Biochemist: This site on the Apple domain-containing protein from Nippostrongylus brasiliensis mixes exposed hydrophobic side chains with acids and bases, mostly on loops. How does a nanobody cover the greasy parts without stranding a charge?

The target is: MRKAQRYLVGFEERTMNGTDLNGCFQGCLQATAFYCASVNYSDKKKLCTLNGGNLHLNDVQLQPSKMFDYYENQCNLDQNSRKGTVE

The starting nanobody is: QVKLEESGGGSVQAGGSLRLSCAASGHNFRILAMGWFRQVPGKEREGVARIRIDSGSTWYADSVRDRFTISQDNAKNTVYLQMNSLKLEDTAIYYCTLDYTRLDDPDDIALVWGQGTQVTVSS

Folding the sequences together gives this model.
Amino acid sequence: MRKAQRYLVGFEERTMNGTDLNGCFQGCLQATAFYCASVNYSDKKKLCTLNGGNLHLNDVQLQPSKMFDYYENQCNLDQNSRKGTVE
Amino acid sequence: QVKLEESGGGSVQAGGSLRLSCAASGHNFRILAMGWFRQVPGKEREGVARIRIDSGSTWYADSVRDRFTISQDNAKNTVYLQMNSLKLEDTAIYYCTLDYTRLDDPDDIALVWGQGTQVTVSS
């Protein structure tokens, strides 16, 4: 799931520089030190921030940011199925 | 450049209290959020508490809810973590974190980590 021009503030666990979007996703899928629940990615900066949380945690909201897009890791189908129609 | 100054760590007996402080300094920046992570050596890092500066909205890990309180002093760009009813499992290195933008580039969010402060709880 993608939210354009949005950034999840407060859950950053790792930052990767010099990364395209595919490299950002691979870093998230391969993370072992924490569960990577989402990423903030900036194509202008080639910067990927791996998050240990997502927008579905209690009292969490995405910050507007023209530099970043927010992407949610959807590898856990059971949690994604419970959200149903998450856009 | 934005810098973080951390203070307030140390040793305390179980059931006691400590107050951590984290002050941001610099110029031409706007703070979005501040908070703490903690890490026990050999374990995964975990979020402790976070506050959004614009709204005052707070978040707490379940393990510290009702015992820890995060608060802000906007005039000093400082947040505090009041840690009450401390337990042995609260022993960790506590890292202050800051999400900010530069005033001349408000669409570019940056993250800064503090150097960490040790909190030790003994029986």

Structural biologist: Every structure and binding effect here is a model's prediction, with no assay behind it. Numbering runs sequentially along each chain, with no antibody scheme. Each step makes substitutions in the nanobody's best version so far, the parent sequence.

Biochemist: What's the verdict on Ile109Tyr, in CDR3?

Structural biologist: Unfavourable, with weaker predicted binding. Ile109 rests against target Tyr7, Gln63 and Ser65. The tyrosine variant has no reliable placement, so its contacts can't tell us why.

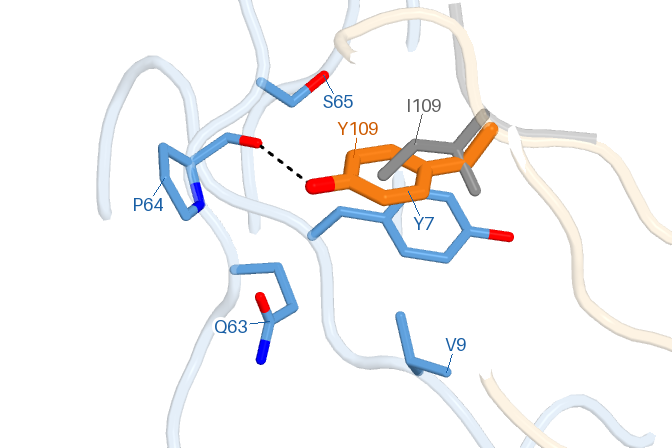
Ile109Tyr near target Tyr7, Gln63 and Ser65, with the old side chain gray, the new one orange and target residues blue. The close-ups each come from a single predicted structure, whose polar contacts are dashed; the description keeps to bonds found in a majority of the models.

Biochemist: Does Arg52Phe with Asp107Met push affinity up or down?

Structural biologist: Down, in the prediction. Arg52 in CDR2 only grazes the target, while Asp107 in CDR3 lies against target Lys66 and hydrogen-bonds through its backbone to Ser65. Losing an acid beside a lysine may hurt, but the variant's pose is uncertain and either substitution could be responsible.

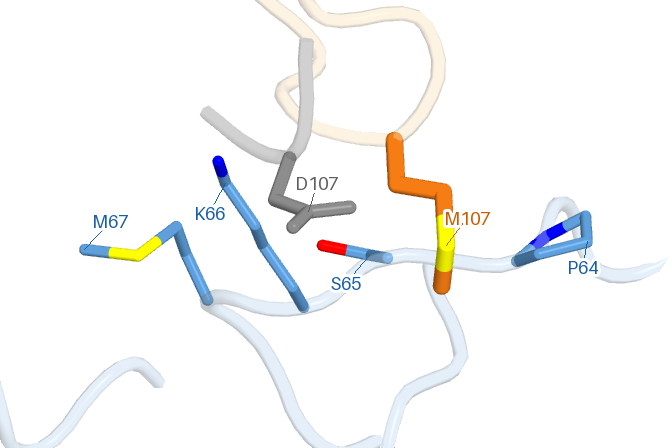
Asp107Met beside target Ser65 and Lys66.

Biochemist: Is Asp99Asn with Leu111His a neutral change?

Structural biologist: No, it's predicted to be detrimental. In CDR3, Asp99 touches target Val9 and sits near the like charge of Glu12, which Leu111 packs against. Asparagine removes that charge and histidine makes a hydrophobic contact more polar, but no dependable pose emerges to show either effect.

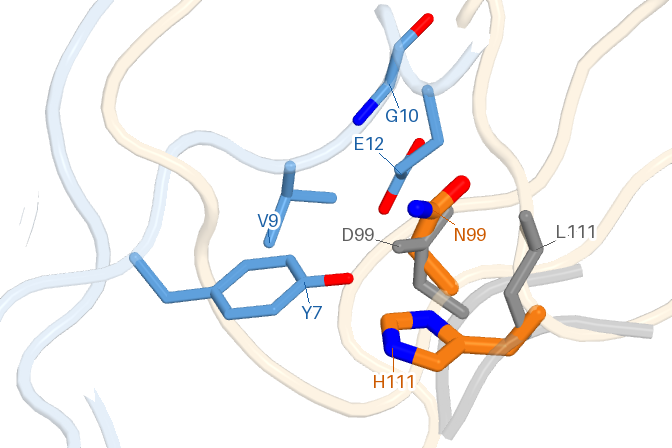
Asp99Asn and Leu111His, overlaid on the parent's pose, near target Val9 and Glu12.

Biochemist: Is Thr58Arg tolerated without loss of affinity?

Structural biologist: Yes, with predicted affinity about unchanged, though the variant's pose is doubtful. Thr58 in CDR2 has no lasting target contact to lose. We keep the starting sequence.

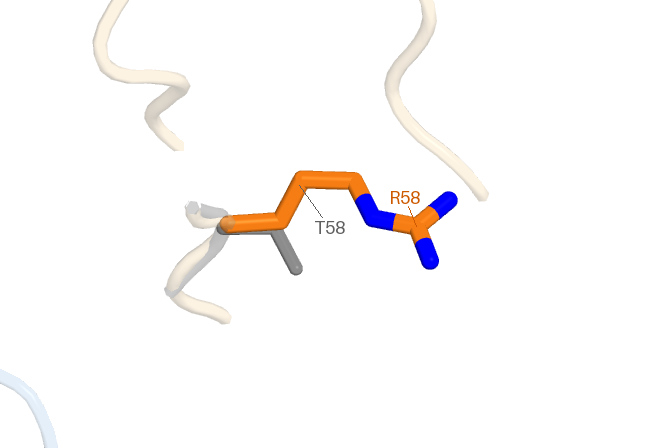
Thr58Arg overlaid on the parent's pose, with no target residue close enough to draw.

Biochemist: Would swapping the parent for the Leu111Phe variant improve our hit?

Structural biologist: Yes, a predicted improvement. Leucine touches target Glu12 alone, while phenylalanine also reaches Thr15, so the broader ring probably covers more nonpolar surface. Meanwhile, binder Trp59 leaves target Phe11 for Arg82, Thr85 and Val86 in the C-terminal tail. Phe111 joins the parent sequence.

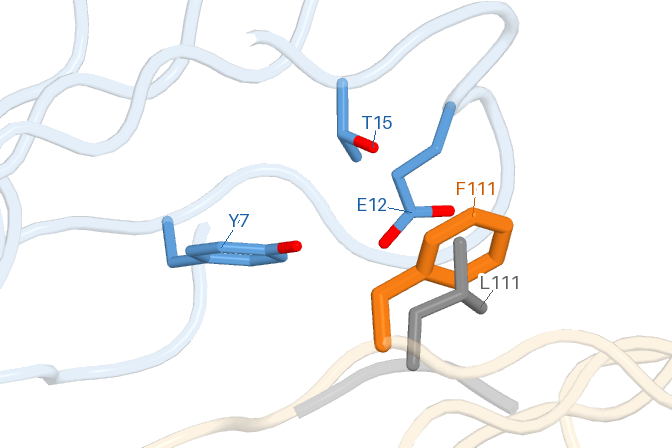
Leu111Phe beside target Glu12 and Thr15.

Biochemist: On that background, what's the verdict on Ile109Tyr?

Structural biologist: Unfavourable again, with weaker modelled binding. Tyrosine keeps isoleucine's contacts with target Tyr7, Val9, Gln63 and Ser65, and adds a hydrogen bond to the Pro64 backbone. The local contacts don't explain the decline, though binder Thr58 and Trp59 lose some of their hold on the tail.

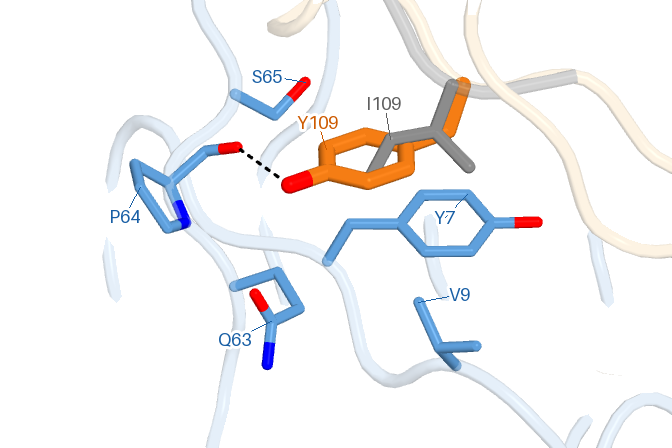
Ile109Tyr among target Tyr7, Val9, Gln63, Pro64 and Ser65.

Biochemist: I'd welcome your opinion on which way Phe111Tyr moves affinity.

Structural biologist: Down, as computed. The ring stays on target Glu12 but trades packing on Thr15 for hydrogen bonds to it. Among other shifts, binder Arg50 loses its salt bridge and hydrogen bond to Glu12. A hydroxyl gives up water to make such bonds, so the new ones may not repay the losses.

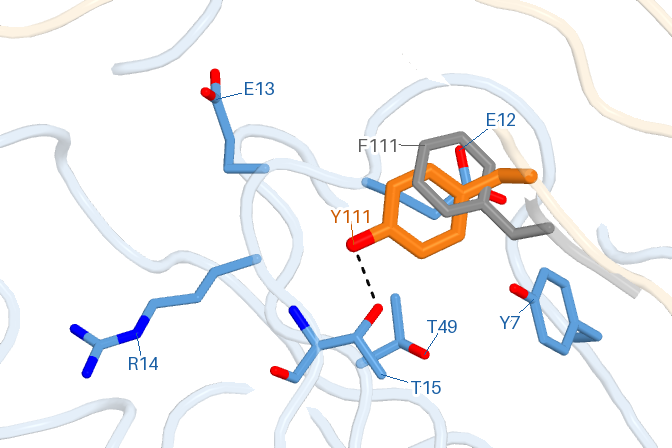
Phe111Tyr beside target Glu12 and Thr15.

Biochemist: Is Trp59Glu, in CDR2, neutral for binding?

Structural biologist: No, the model finds it detrimental. Tryptophan spreads over target Arg82, Gly84, Thr85 and Val86, whereas glutamate touches only Phe11. Binder Thr58 and Tyr60 also lose their backbone hydrogen bonds to the tail, which suggests the large ring helps hold it in this parent.

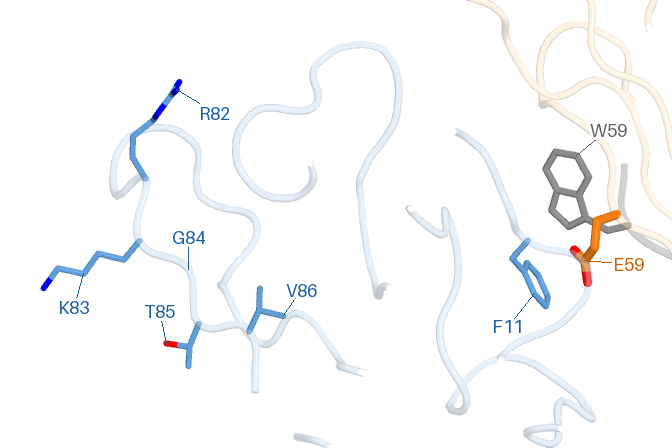
Trp59Glu with target Phe11 and residues Arg82 to Val86.

Biochemist: Is Asp99Val with Ile109Tyr tolerated?

Structural biologist: Yes, and predicted affinity even improves. Aspartate touches target Val9 with its charge near Glu12, whereas valine packs against Glu12 itself. Tyr109 exchanges target Gln63 for Phe68 and bonds to the Pro64 backbone. Binder Glu44 and Arg45 gain hydrogen bonds to target Thr32 and Arg14, though binder Arg50 loses its Glu12 salt bridge.

Since Ile109Tyr alone sets this same parent back, valine appears to supply the gain, plausibly by relieving repulsion. Both substitutions go forward.

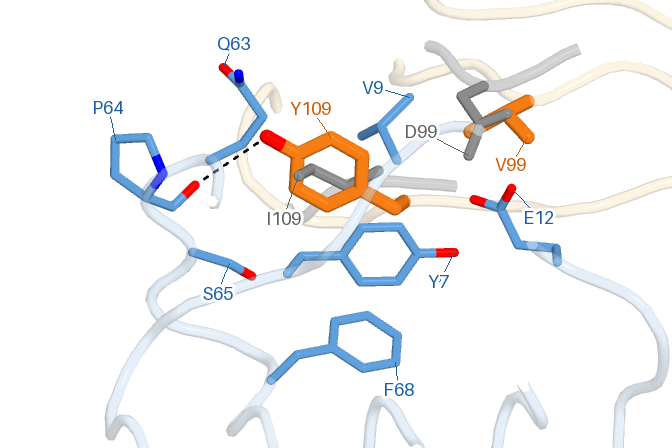
Asp99Val and Ile109Tyr near target Val9, Glu12, Pro64 and Phe68.

Biochemist: Would Asp108Gln with Phe111Gln give us a better hit?

Structural biologist: No, a large predicted setback, with no trustworthy pose. Asp108 in CDR3 forms a salt bridge with target Lys45 and touches Met67, while Phe111 now covers target Glu12, Glu13 and Thr15. The charge and the ring vanish together, so I can't divide the blame.

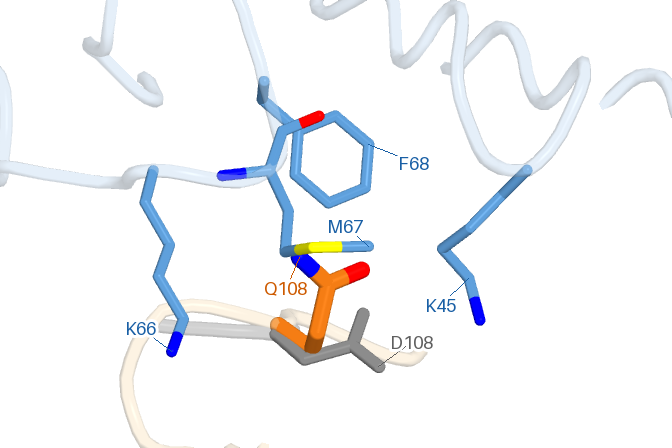
Asp108Gln, overlaid on the parent's pose, near target Lys45 and Met67.

Biochemist: What's the verdict on Val99Thr with Asp108Glu?

Structural biologist: Very unfavourable: predicted binding is much weaker and the placement uncertain. Threonine puts a hydroxyl where valine meets target Glu12, and glutamate lengthens the acid that pairs with target Lys45. Conserving shape at one position and charge at the other apparently isn't enough.

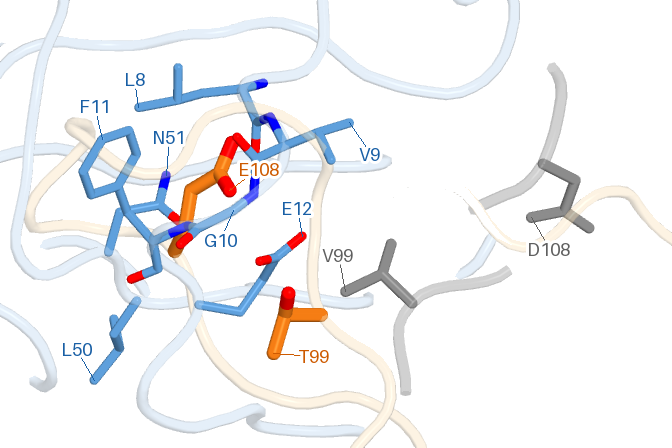
Val99Thr and Asp108Glu, overlaid on the parent's pose, with target Val9, Phe11 and Glu12.

Biochemist: Does Arg52Trp with Asp105Asn send affinity up or down?

Structural biologist: Neither direction, the prediction suggests. Arginine only brushes the target, while tryptophan lies on target Val9, Gly10 and Phe11 and bonds to the Val9 backbone. Position 105 in CDR3 makes no steady contact either way. The extra contacts bring no clear gain, so the parent stays.

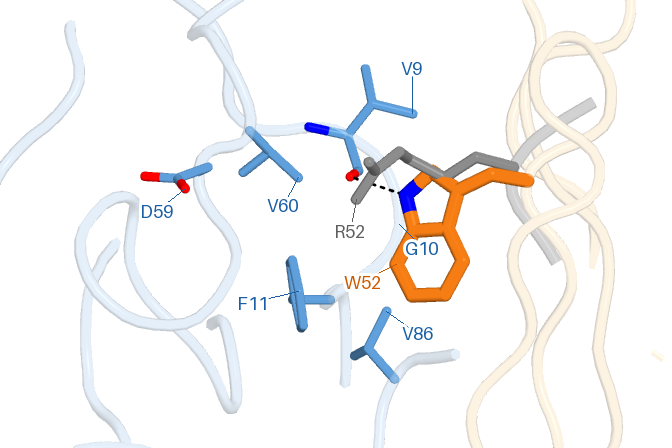
Arg52Trp beside target Val9, Gly10 and Phe11.

Biochemist: Is Leu32Phe with Phe111Ile a neutral exchange?

Structural biologist: No, it's computed to be strongly detrimental. Leu32 in CDR1 packs on target Val9, where a ring may be too bulky, and isoleucine may cover target Glu12, Glu13 and Thr15 less well than Phe111. Without a settled pose, both ideas remain guesses.

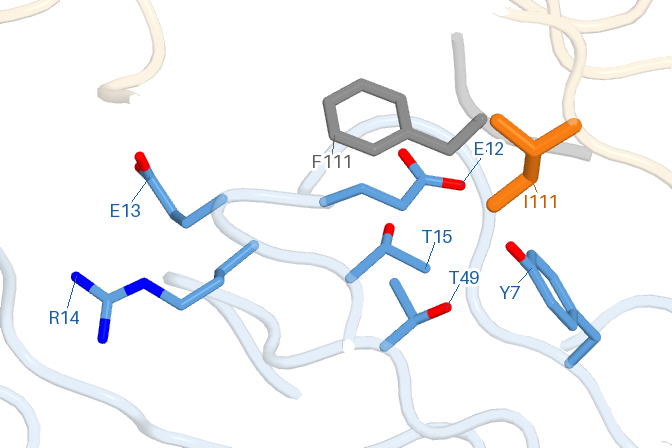
Phe111Ile near target Glu12, Glu13 and Thr15.

Biochemist: Is Tyr109Phe with Phe111Glu tolerated?

Structural biologist: No, much of the predicted affinity is lost, along with any reliable pose. Position 109 gives up the hydroxyl available to bond with target Pro64, and 111 puts an acid beside target Glu12 and Glu13. I suspect repulsion, but the pair doesn't isolate it.

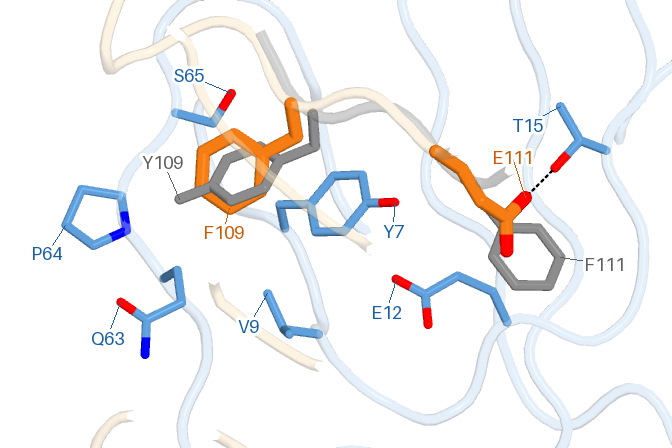
Tyr109Phe and Phe111Glu near target Pro64, Glu12 and Thr15.

Biochemist: Would switching to Thr101Val improve the hit?

Structural biologist: No, it's a lateral change in the model. Neither side chain at this CDR3 position keeps contact with the target, which probably explains the indifference. Threonine stays.

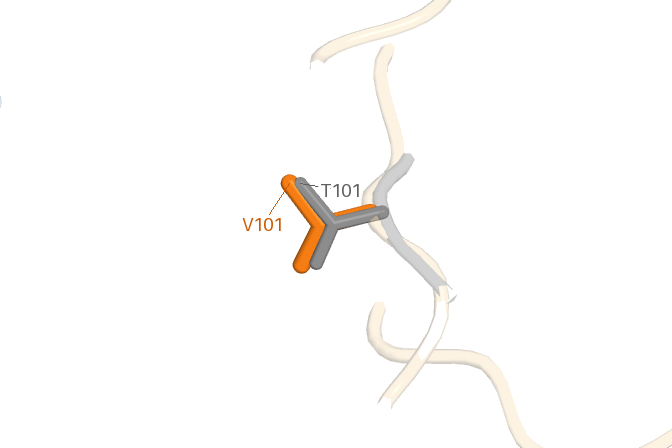
Thr101Val, with no target residue near enough to draw.

Biochemist: And the verdict on Leu32Ile with Arg52Tyr?

Structural biologist: Unfavourable, with far weaker predicted binding. Isoleucine keeps the contact with target Val9, and tyrosine packs there too, bonding to its backbone. The losses lie in the framework: binder Glu44 loses its salt bridge to target Arg14 and hydrogen bond to Thr32, and binder Arg45 its bond to Arg14. New contacts, including a salt bridge from Arg45 to target Glu13, apparently don't compensate.

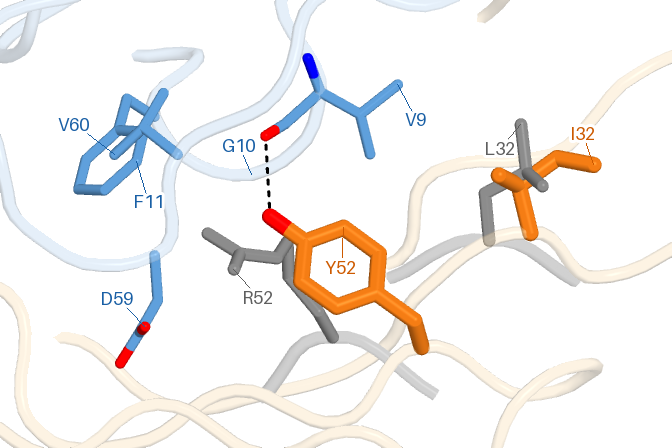
Leu32Ile and Arg52Tyr near target Val9, Gly10 and Phe11.

Biochemist: Which way does Arg50Leu with Tyr109Met push affinity?

Structural biologist: Sharply down, by prediction. Arg50 in CDR2 bonds to the backbone of target Phe11 and Glu12 and forms a salt bridge with Glu13. Leucine merely packs on Gly10 and Phe11. Methionine keeps target Tyr7 and gains Gln63, but loses tyrosine's other contacts. Losing arginine's polar network is a plausible cause, though either substitution may contribute.

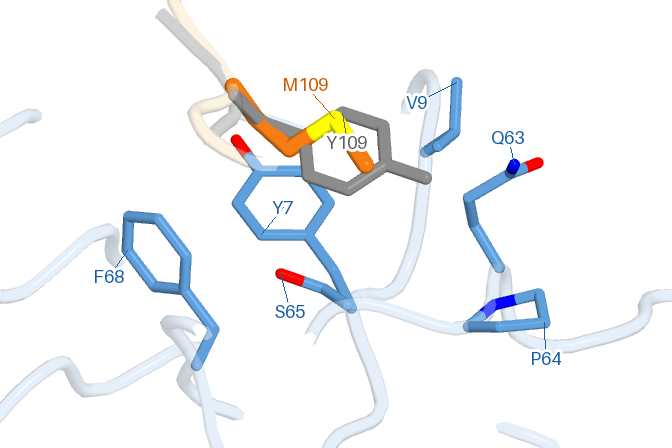
Tyr109Met near target Tyr7, Gln63 and Pro64.

Biochemist: Is Asp105Glu with Asp108His neutral?

Structural biologist: No, it's predicted to be severely detrimental, and the pose is unresolved. Asp105 has no steady target contact, so suspicion falls on histidine, which can't replace the negative charge of Asp108 opposite target Lys45.

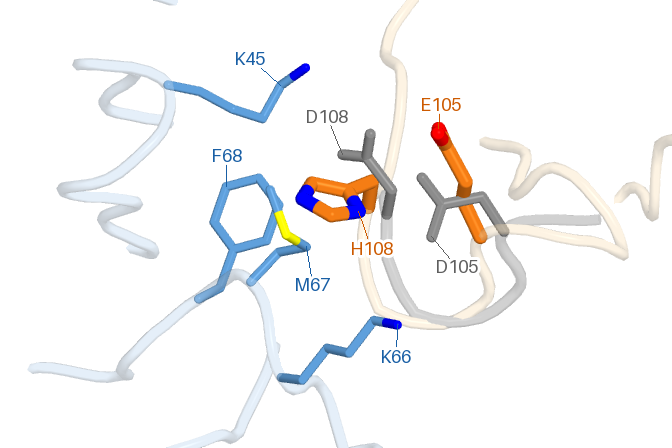
Asp105Glu and Asp108His, overlaid on the parent's pose, with target Lys45 and Met67.

Biochemist: Is Asp54Glu with Tyr109Ile tolerated?

Structural biologist: Yes, and modelled affinity even rises. Position 54 in CDR2 has no steady target contact with either acid. The restored isoleucine packs only on target Tyr7, giving up Val9, Ser65, Phe68 and the Pro64 hydrogen bond, while binder Phe111 loses target Glu13. Those contacts don't explain the gain. It agrees with the earlier preference for isoleucine, though Glu54 may contribute. Both are kept.

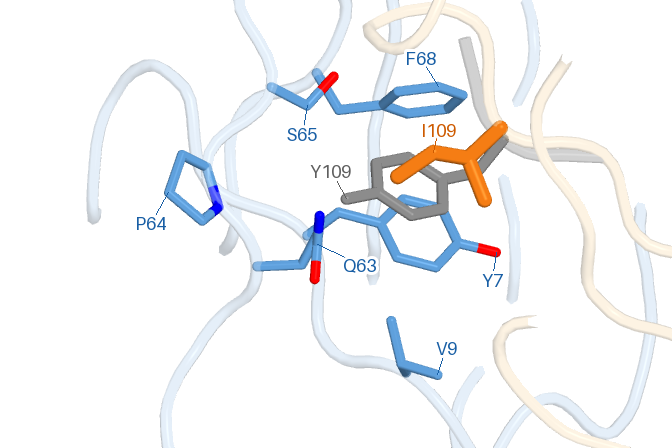
Tyr109Ile with target Tyr7, Val9, Pro64 and Phe68.

Biochemist: Which design comes out best overall?

Structural biologist: That one, carrying Asp54Glu, Asp99Val and Leu111Phe. It has a confidently modelled interface and is predicted to bind far better than the start.

Its sequence is: QVKLEESGGGSVQAGGSLRLSCAASGHNFRILAMGWFRQVPGKEREGVARIRIESGSTWYADSVRDRFTISQDNAKNTVYLQMNSLKLEDTAIYYCTLVYTRLDDPDDIAFVWGQGTQVTVSS

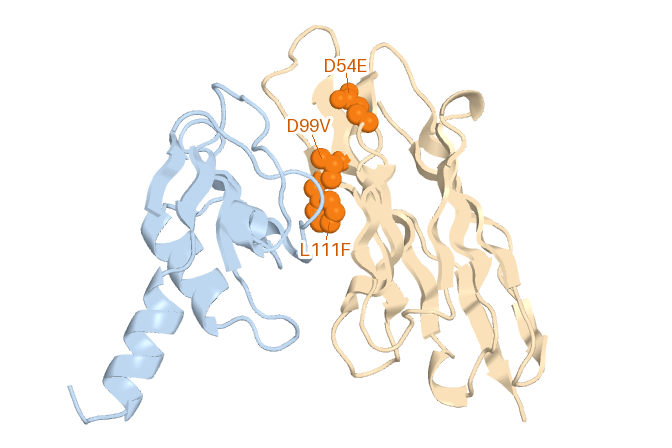
The whole final complex, with the target pale blue, the binder pale orange and side chains that differ from the start as orange spheres.

Biochemist: So what does this target want from a binder?

Structural biologist: The predictions favor nonpolar side chains around target Glu12: valine at binder position 99, and phenylalanine at 111 reaching to target Thr15. They also favor keeping binder Leu32 on target Val9, Ile109 on Tyr7 and framework Phe37 on Glu13.

Around that packing, charges are matched: binder Arg50 with target Glu13, Glu44 with Arg14, and Asp108 with Lys45, while binder Asp107 bonds to target Ser65 and Lys66. Every variant replacing Asp108 fares far worse in the model, although each carries a second substitution.

The predictions argue against an acid facing target Glu12, a hydroxyl on the ring at 111, and glutamate in place of binder Trp59. They give no reason to add bulk or hydrogen bonds for their own sake, since at binder positions 52 and 109 more contacts don't reliably mean better predicted binding.